The chemical problem at this site on 6-carboxy-5,6,7,8-tetrahydropterin synthase is how to grip a largely polar surface. Its strands and loops present histidines, asparagines and small residues, and a binder must make up for the water it strips from them.

Target sequence: MVYVTRKEHFSAAHRLYNPEWSDEKNQEVFGKCNNPAGHGHNYYVEVTVVGEPDPETGYVVDLKLLKRVIHDEVLSKVDHKNLNEDVSFLRGKIPTAENIAVGIWEQLIGKIPSGSLHSVKLYETEKNIVEYRG

Starting minibinder, 72 residues: DEALMRRNRKLLRKFMKEAREYYNRTKDEEMRFSFLDADEYIKYYGYDGLTKSQLSFALGVAFTLYEYIQAQ

This is the structural model for those sequences.
């Protein structure tokens, strides 16, 4: 089997807080990530598809089609958005990198044109990375 | 809440002023795209024309730029 990865970028803002908690508890748990102004990140997302190359085309997945699926199902919904308020598939979730990665997976599962969705790897920063494998 | 919107616009103006001054002085490439992302809505709509959503996005990015600049 062959693993094929498409990498994409989006810019989004978020604030980490639990609405069930006091302001003091939120500040204690989330620290700087609880800042009321929020924080912006340049996210990178790697979508990995696994499968066998098609004997007629040689593709596990057509990367142009995969690019379009990621754009339509993910980037159009998150890019230049506030993740706390403007992204329906994150509604009710604290927009941690973990919950964003799971949410992205859920938008893509069942939409991959060929092969199988293997993983979503989300870079919140160069050093803060989350991977979800379903 | 109009009071929160006014406060957030004031903060955005402050952070973007500092970011613009820093970028003009240094030409720091690491901040350039984040600066343009935050400034995009301001350029087209003005500070007072931003929706709650646009303001929230721009403010979050501008605050991150502010933190970056303070760390230099």
């Amino acid at each position: 089997m062959v693993y094929v990865t498409r990498k994409e970028h989006f810019s989004a803002a978020h604030r980490l807080y639990n609405p069930e908690w006091s302001d003091e508890k939120n500040q204690e748990v989330f620290g700087k990530c609880n800042n009321p102004a929020g924080h912006g990140h340049n996210y990178y997302v790697e979508v990995t598809v696994v499968g066998e190359p098609d004997p007629e085309t040689g593709y596990v997945v057509d990367l142009k089609l995969l690019k379009r699926v990621i754009h339509d199902e993910v980037l159009s919904k998150v890019d230049h958005k506030n993740l706390n308020e403007d992204v329906s598939f994150l509604r009710g979730k604290i927009p941690t990198a973990e919950n964003i990665a799971v949410g992205i997976w859920e938008q893509l599962i069942g939409k991959i044109p060929s092969g199988s969705l293997h993983s979503v790897k989300l870079y919140e920063t160069e050093k803060n990375i989350v991977e979800y494998r379903g | 809440d109009e009071a929160l919107m006014r406060r957030n616009r004031k903060l955005l103006r402050k952070f973007m002023k500092e970011a613009r001054e820093y970028y003009n002085r240094t030409k720091d490439e690491e901040m350039r795209f984040s600066f343009l992302d935050a400034d995009e809505y301001i350029k087209y709509y003005g500070y007072d024309g931003l929706t709650k959503s646009q303001l929230s996005f721009a403010l979050g990015v501008a605050f991150t730029l502010y933190e970056y600049i303070q760390a230099q």

All structures here are computed rather than measured, as is every verdict on whether an edit strengthens, weakens or maintains binding.

The binder meets the target with helices 2 and 3. Helix 2 reaches the target's Ser11, Asn42 and His80, while helix 3 runs from the target's Asn82 and Asp86 to the stretch between Asn35 and Gly40. Each variant is made from, and compared with, the best design so far, called the reference. The starting design is the first reference.

## Variant 1: E67F

Problem: What does E67F, an aromatic ring in place of an acid on helix 3, do?

Solution: E67F is predicted to diminish binding. The binder's Glu67 hydrogen-bonds to the target's His39. Phenylalanine cannot supply that bond, which may be why the variant has no reliable modelled placement on the target. Glu67 stays.

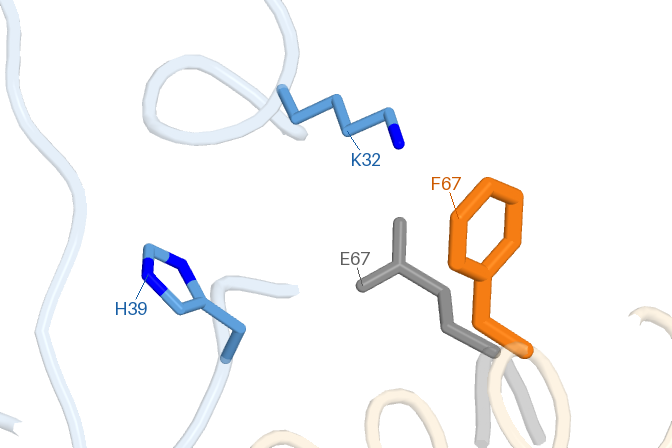
E67F beside target Lys32 and His39, with the old side chain in gray, the new one in orange and target residues in blue. The close-ups each come from a single predicted structure, whose polar contacts are dashed; the discussion ignores those that don't recur across predictions.

## Variant 2: F63N

Problem: How does the binder fare when F63N trades a ring on helix 3 for a small amide?

Solution: The predicted effect of F63N is positive. Phe63 lies against the target's Asn35, Ala37 and His39. Asn63 keeps the Ala37 contact and adds a hydrogen bond to the backbone of target Gly38, suggesting that this loop is better served by a polar partner than by a broad nonpolar face. This variant becomes the reference.

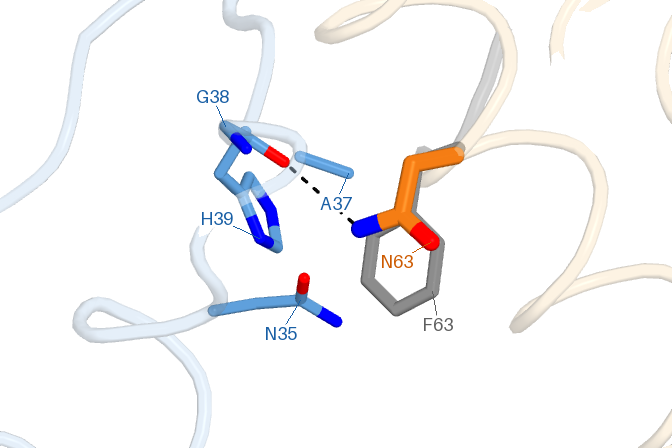
F63N with target Asn35, Ala37, Gly38 and His39.

## Variant 3: G60L

Problem: What follows when G60L adds a side chain midway along helix 3?

Solution: G60L is predicted to be strongly deleterious. In the reference, the backbone of Gly60 hydrogen-bonds directly to the backbones of target Ala37 and Gly40. So close an approach probably leaves no room for leucine, and the modelled complex becomes uncertain. Gly60 is retained.

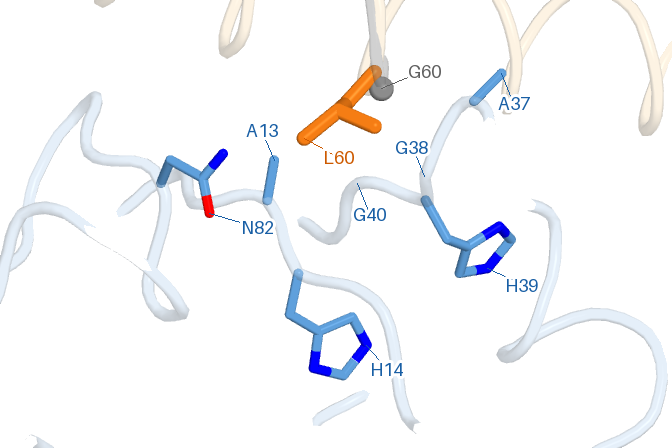
G60L among target Ala13, His14, Ala37, Gly38, His39, Gly40 and Asn82.

## Variant 4: F57T

Problem: How does F57T, which puts a short, branched alcohol on helix 3, compare with the reference?

Solution: F57T is far inferior by the score. The ring of Phe57 nestles against the target's Ser11, Ala12, His80 and Lys81, bridging a strand and a loop. Threonine is probably too short to span them, and no dependable binding arrangement emerges. The edit is dropped.

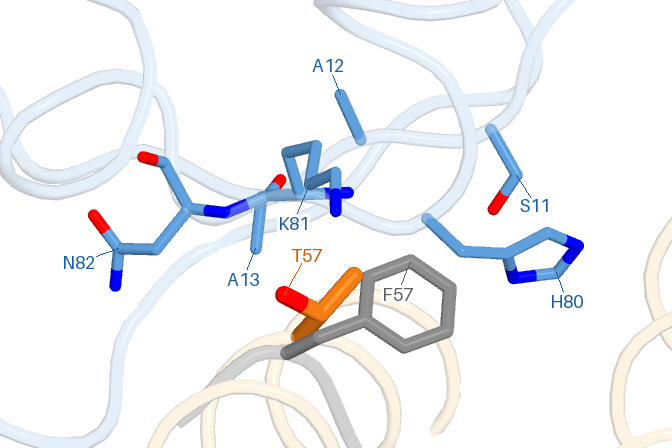
F57T with target Ser11, Ala12, Ala13, His80, Lys81 and Asn82.

## Variant 5: E67K

Problem: What is the effect of reversing a charge on helix 3 with E67K?

Solution: E67K has a negative predicted effect. In the current reference, Glu67 only grazes the target's Lys32, Asn35 and His39, yet with lysine the binder's placement is uncertain. Repulsion from Lys32 is possible, although the loss of a useful carboxylate would account for both this result and E67F. The reference keeps glutamate.

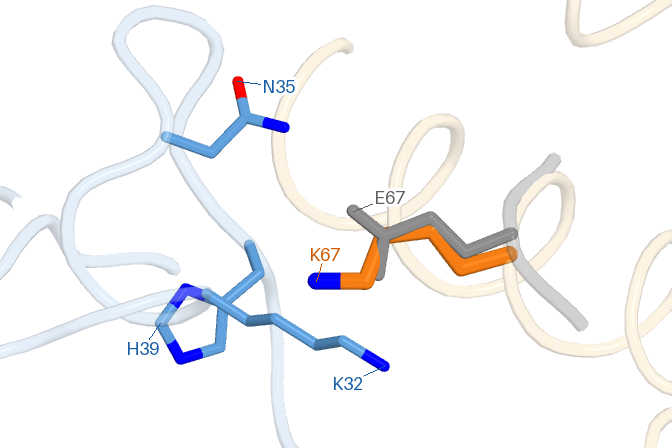
E67K near target Lys32, Asn35 and His39.

## Variant 6: S56Y

Problem: What happens when S56Y swaps a serine on helix 3 for a much larger phenol?

Solution: S56Y is predicted to be neutral. Ser56 both touches and hydrogen-bonds to the target's Asn82, whereas Tyr56 only rests against it. Elsewhere, the binder's Asp37 loses its bond to target Ser11. Packing by the ring may offset these losses, but the edit is not carried forward.

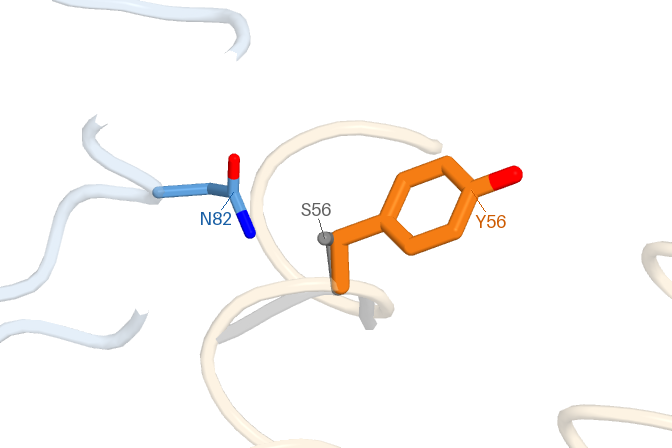
S56Y next to target Asn82.

## Variant 7: N63L

Problem: How does N63L, a nonpolar replacement of similar size on helix 3, perform?

Solution: N63L is predicted to diminish binding sharply. Asn63 contacts target Ala37 and bonds to the backbone of target Gly38; with leucine, no convincing complex is found. Neither leucine nor the original phenylalanine can form that side-chain bond, which points to the amide as the useful feature. Asn63 remains.

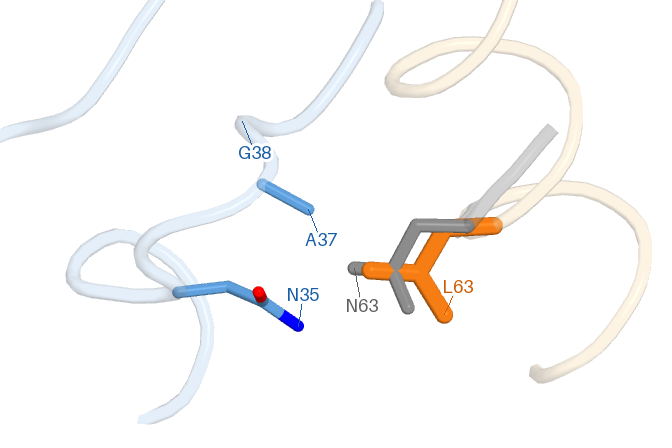
N63L with target Asn35, Ala37 and Gly38.

## Variant 8: D37Y

Problem: What comes of D37Y, which exchanges a short acid on helix 2 for an aromatic residue?

Solution: For D37Y, the predicted effect is strongly negative. Asp37 hydrogen-bonds to the target's Ser11, while the tyrosine variant cannot be placed with confidence. The ring may crowd this polar patch, or the charge may be missed; the edit does not separate these explanations. It is set aside.

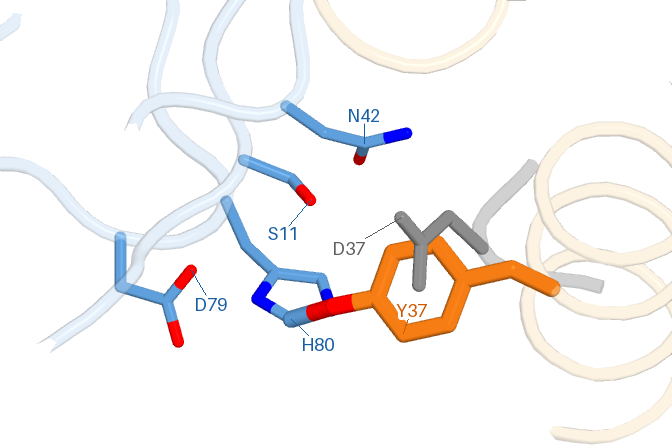
D37Y among target Ser11, Asn42, Asp79 and His80.

## Variant 9: I69V

Problem: What does I69V achieve by trimming one carbon from a side chain near the end of helix 3?

Solution: I69V is predicted to boost binding greatly. Neither Ile69 nor Val69 makes lasting contact with the target. Elsewhere, the binder's Phe33 gains packing against target Asn42, and its Asp37 loses the bond to target Ser11. The helices may settle differently, but the contacts do not explain so large a gain. The new reference carries F63N and I69V.

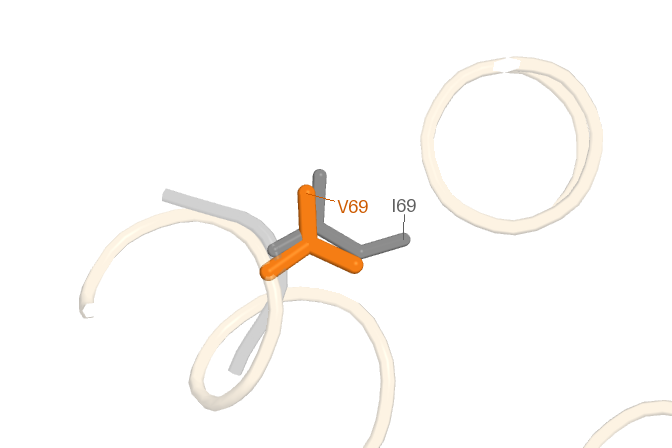
I69V, with no target residue close enough to be drawn.

## Variant 10: F57Y

Problem: What changes when F57Y adds a hydroxyl to a ring on helix 3?

Solution: F57Y is superior by the score. Tyr57 preserves the packing of phenylalanine against the target's Ser11, Ala12, His80 and Lys81, and also hydrogen-bonds to Ser11. The gain plausibly comes from satisfying a polar group without giving up the ring's fit. F57Y joins the reference.

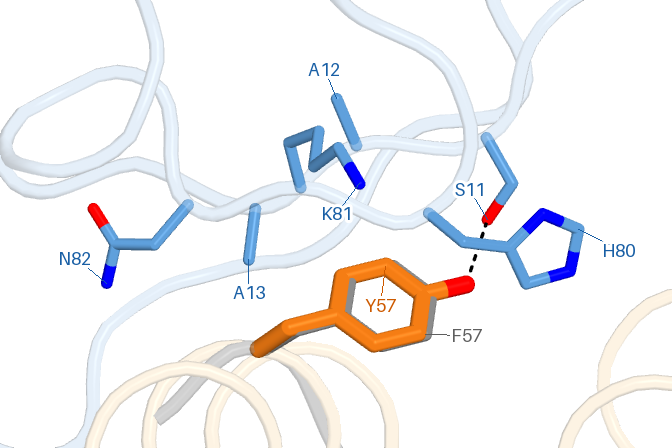
F57Y with target Ser11, Ala12, Ala13, His80, Lys81 and Asn82.

## Variant 11: Y57L

Problem: How does the same position respond to an aliphatic side chain in Y57L?

Solution: Y57L is predicted to be highly deleterious. Leucine lacks both the hydroxyl that bonds to target Ser11 and the flat ring that lies against target Ala12, His80 and Lys81, and the variant finds no well-defined docking position. Hydrophobicity alone seems insufficient here. Tyr57 stays.

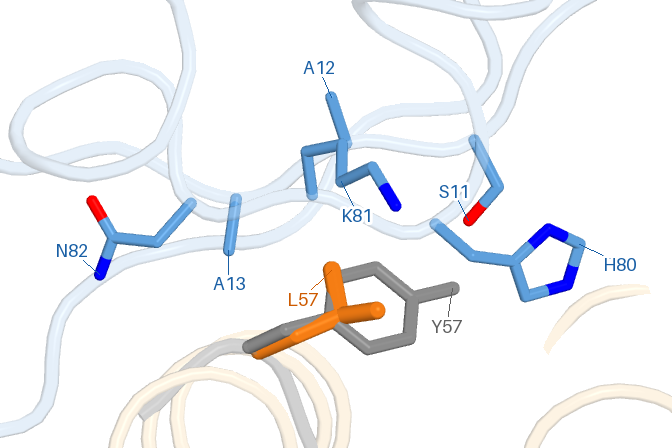
Y57L laid onto the reference's pose, with target Ser11, Ala12, Ala13, His80, Lys81 and Asn82.

## Variant 12: T64S

Problem: What results when T64S removes a methyl group on helix 3?

Solution: T64S leaves predicted binding about the same. Threonine and serine each hydrogen-bond to the backbone of the target's Gly40, so the methyl group appears dispensable. The reference retains Thr64.

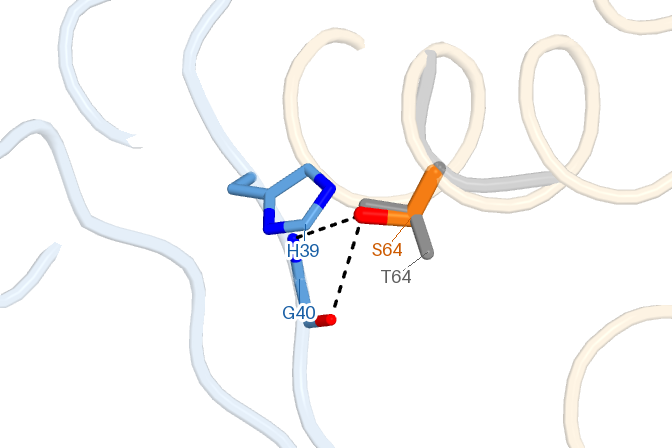
T64S beside target His39 and Gly40.

## Variant 13: Y57E

Problem: Where does Y57E, a flexible acid in place of the phenol on helix 3, rank?

Solution: By the score, Y57E is far inferior. Like tyrosine, Glu57 bonds to target Ser11 and contacts target Ala12, His80 and Lys81. It also adds a bond to His80 and touches target Ala13. However, packing against Ser11 disappears, the binder's Asp37 loses the bond it now makes to His80, and its Gly60 loses the backbone bond to target Ala37. The new contacts probably cannot repay the loss of the ring and the cost of burying a charge. The edit is discarded.

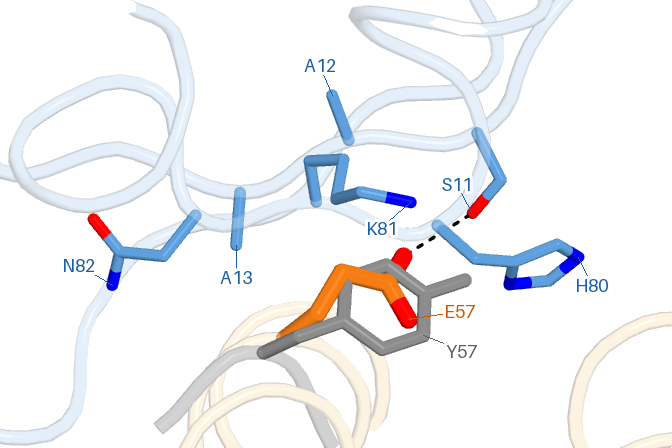
Y57E among target Ser11, Ala12, Ala13, His80, Lys81 and Asn82.

## Variant 14: L59V

Problem: What is the consequence of shortening a nonpolar side chain on helix 3 with L59V?

Solution: The predicted effect of L59V is negligible. Both Leu59 and Val59 lean on the target's Ala37, and either seems adequate to cover its methyl group. Leu59 is kept.

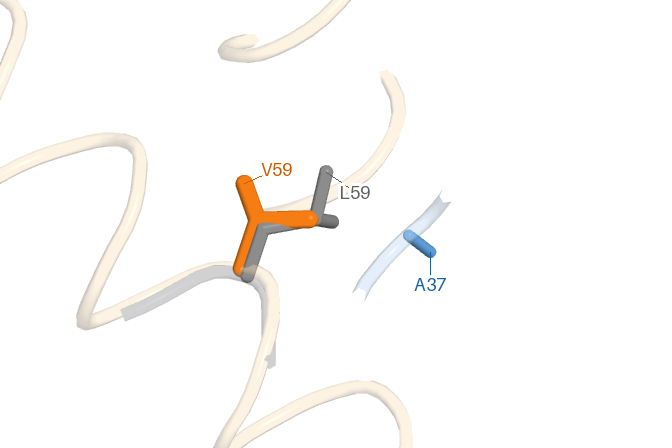
L59V next to target Ala37.

## Variant 15: S34L

Problem: How does S34L, which makes a helix 2 residue larger and nonpolar, affect the design?

Solution: S34L is predicted to be deleterious. Ser34 hydrogen-bonds to the target's Asn42. Leu34 instead presses against target His41 and Asn42, and the binder's Asp37 gains packing with target His80. The added contact apparently does not compensate for taking a polar partner away from the Asn42 amide. Ser34 remains.

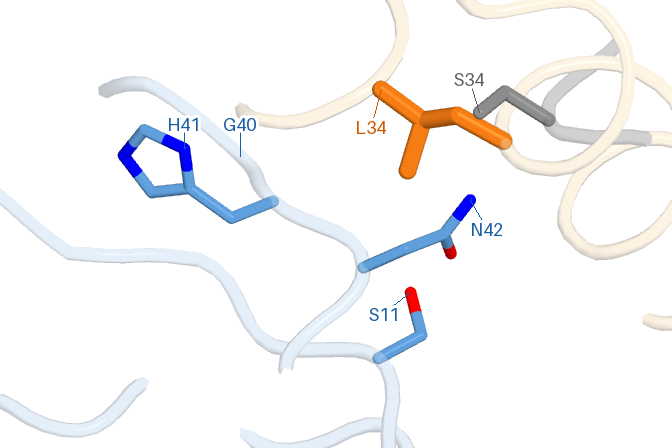
S34L with target Ser11, Gly40, His41 and Asn42.

## Variant 16: Y57T

Problem: What happens when Y57T offers a hydroxyl on a smaller side chain in helix 3?

Solution: Y57T is predicted to diminish binding greatly. Tyr57 bonds to target Ser11 while lying against it and target Ala12, His80 and Lys81; the threonine variant has no trustworthy placement. As with F57T, threonine probably lacks the reach and surface of a ring. The reference is unchanged.

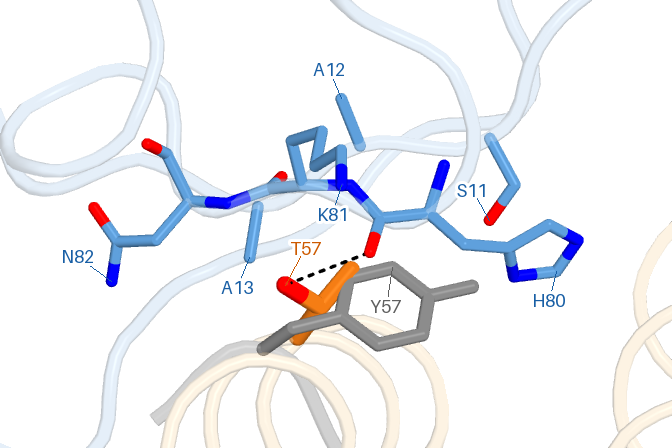
Y57T beside target Ser11, Ala12, Ala13, His80, Lys81 and Asn82.

## The best design

The best design is variant 10, which combines F57Y, F63N and I69V. It is far superior to the starting design by the score, and its interface is predicted with confidence.

Final sequence: DEALMRRNRKLLRKFMKEAREYYNRTKDEEMRFSFLDADEYIKYYGYDGLTKSQLSYALGVANTLYEYVQAQ

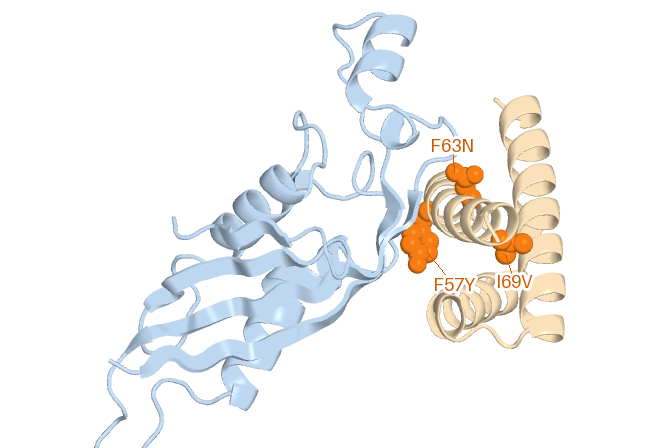
The whole final complex, with the target in pale blue, the binder in pale orange and the side chains changed by F57Y, F63N and I69V as orange spheres.

## What this target wants

The predictions favor a helix 3 that lies close to the target's backbone and carries an aromatic anchor at binder position 57. Tyrosine does best there, bridging target Ser11 and Ala12 to His80 and Lys81 while bonding to Ser11. Phenylalanine comes next, and leucine, threonine and glutamate fall far behind. Glycine is favored at binder position 60, where the backbones meet, and asparagine at 63, facing the backbone of target Gly38.

Around this core, the predictions favor polar binder residues: Ser34 for target Asn42, Asp37 for target His80, and Glu67 for target Asn35 and His39. Binder positions 56, 59 and 64 are more forgiving, accepting tyrosine, valine and serine, respectively. Valine is preferred to isoleucine at 69, for reasons the contacts leave open.

The edits to avoid, by these predictions, are those that remove the ring at 57, add bulk at 60, reverse the charge at 67, or replace the polar side chains at 34, 37, 63 and 67 with leucine or aromatic residues like those tried.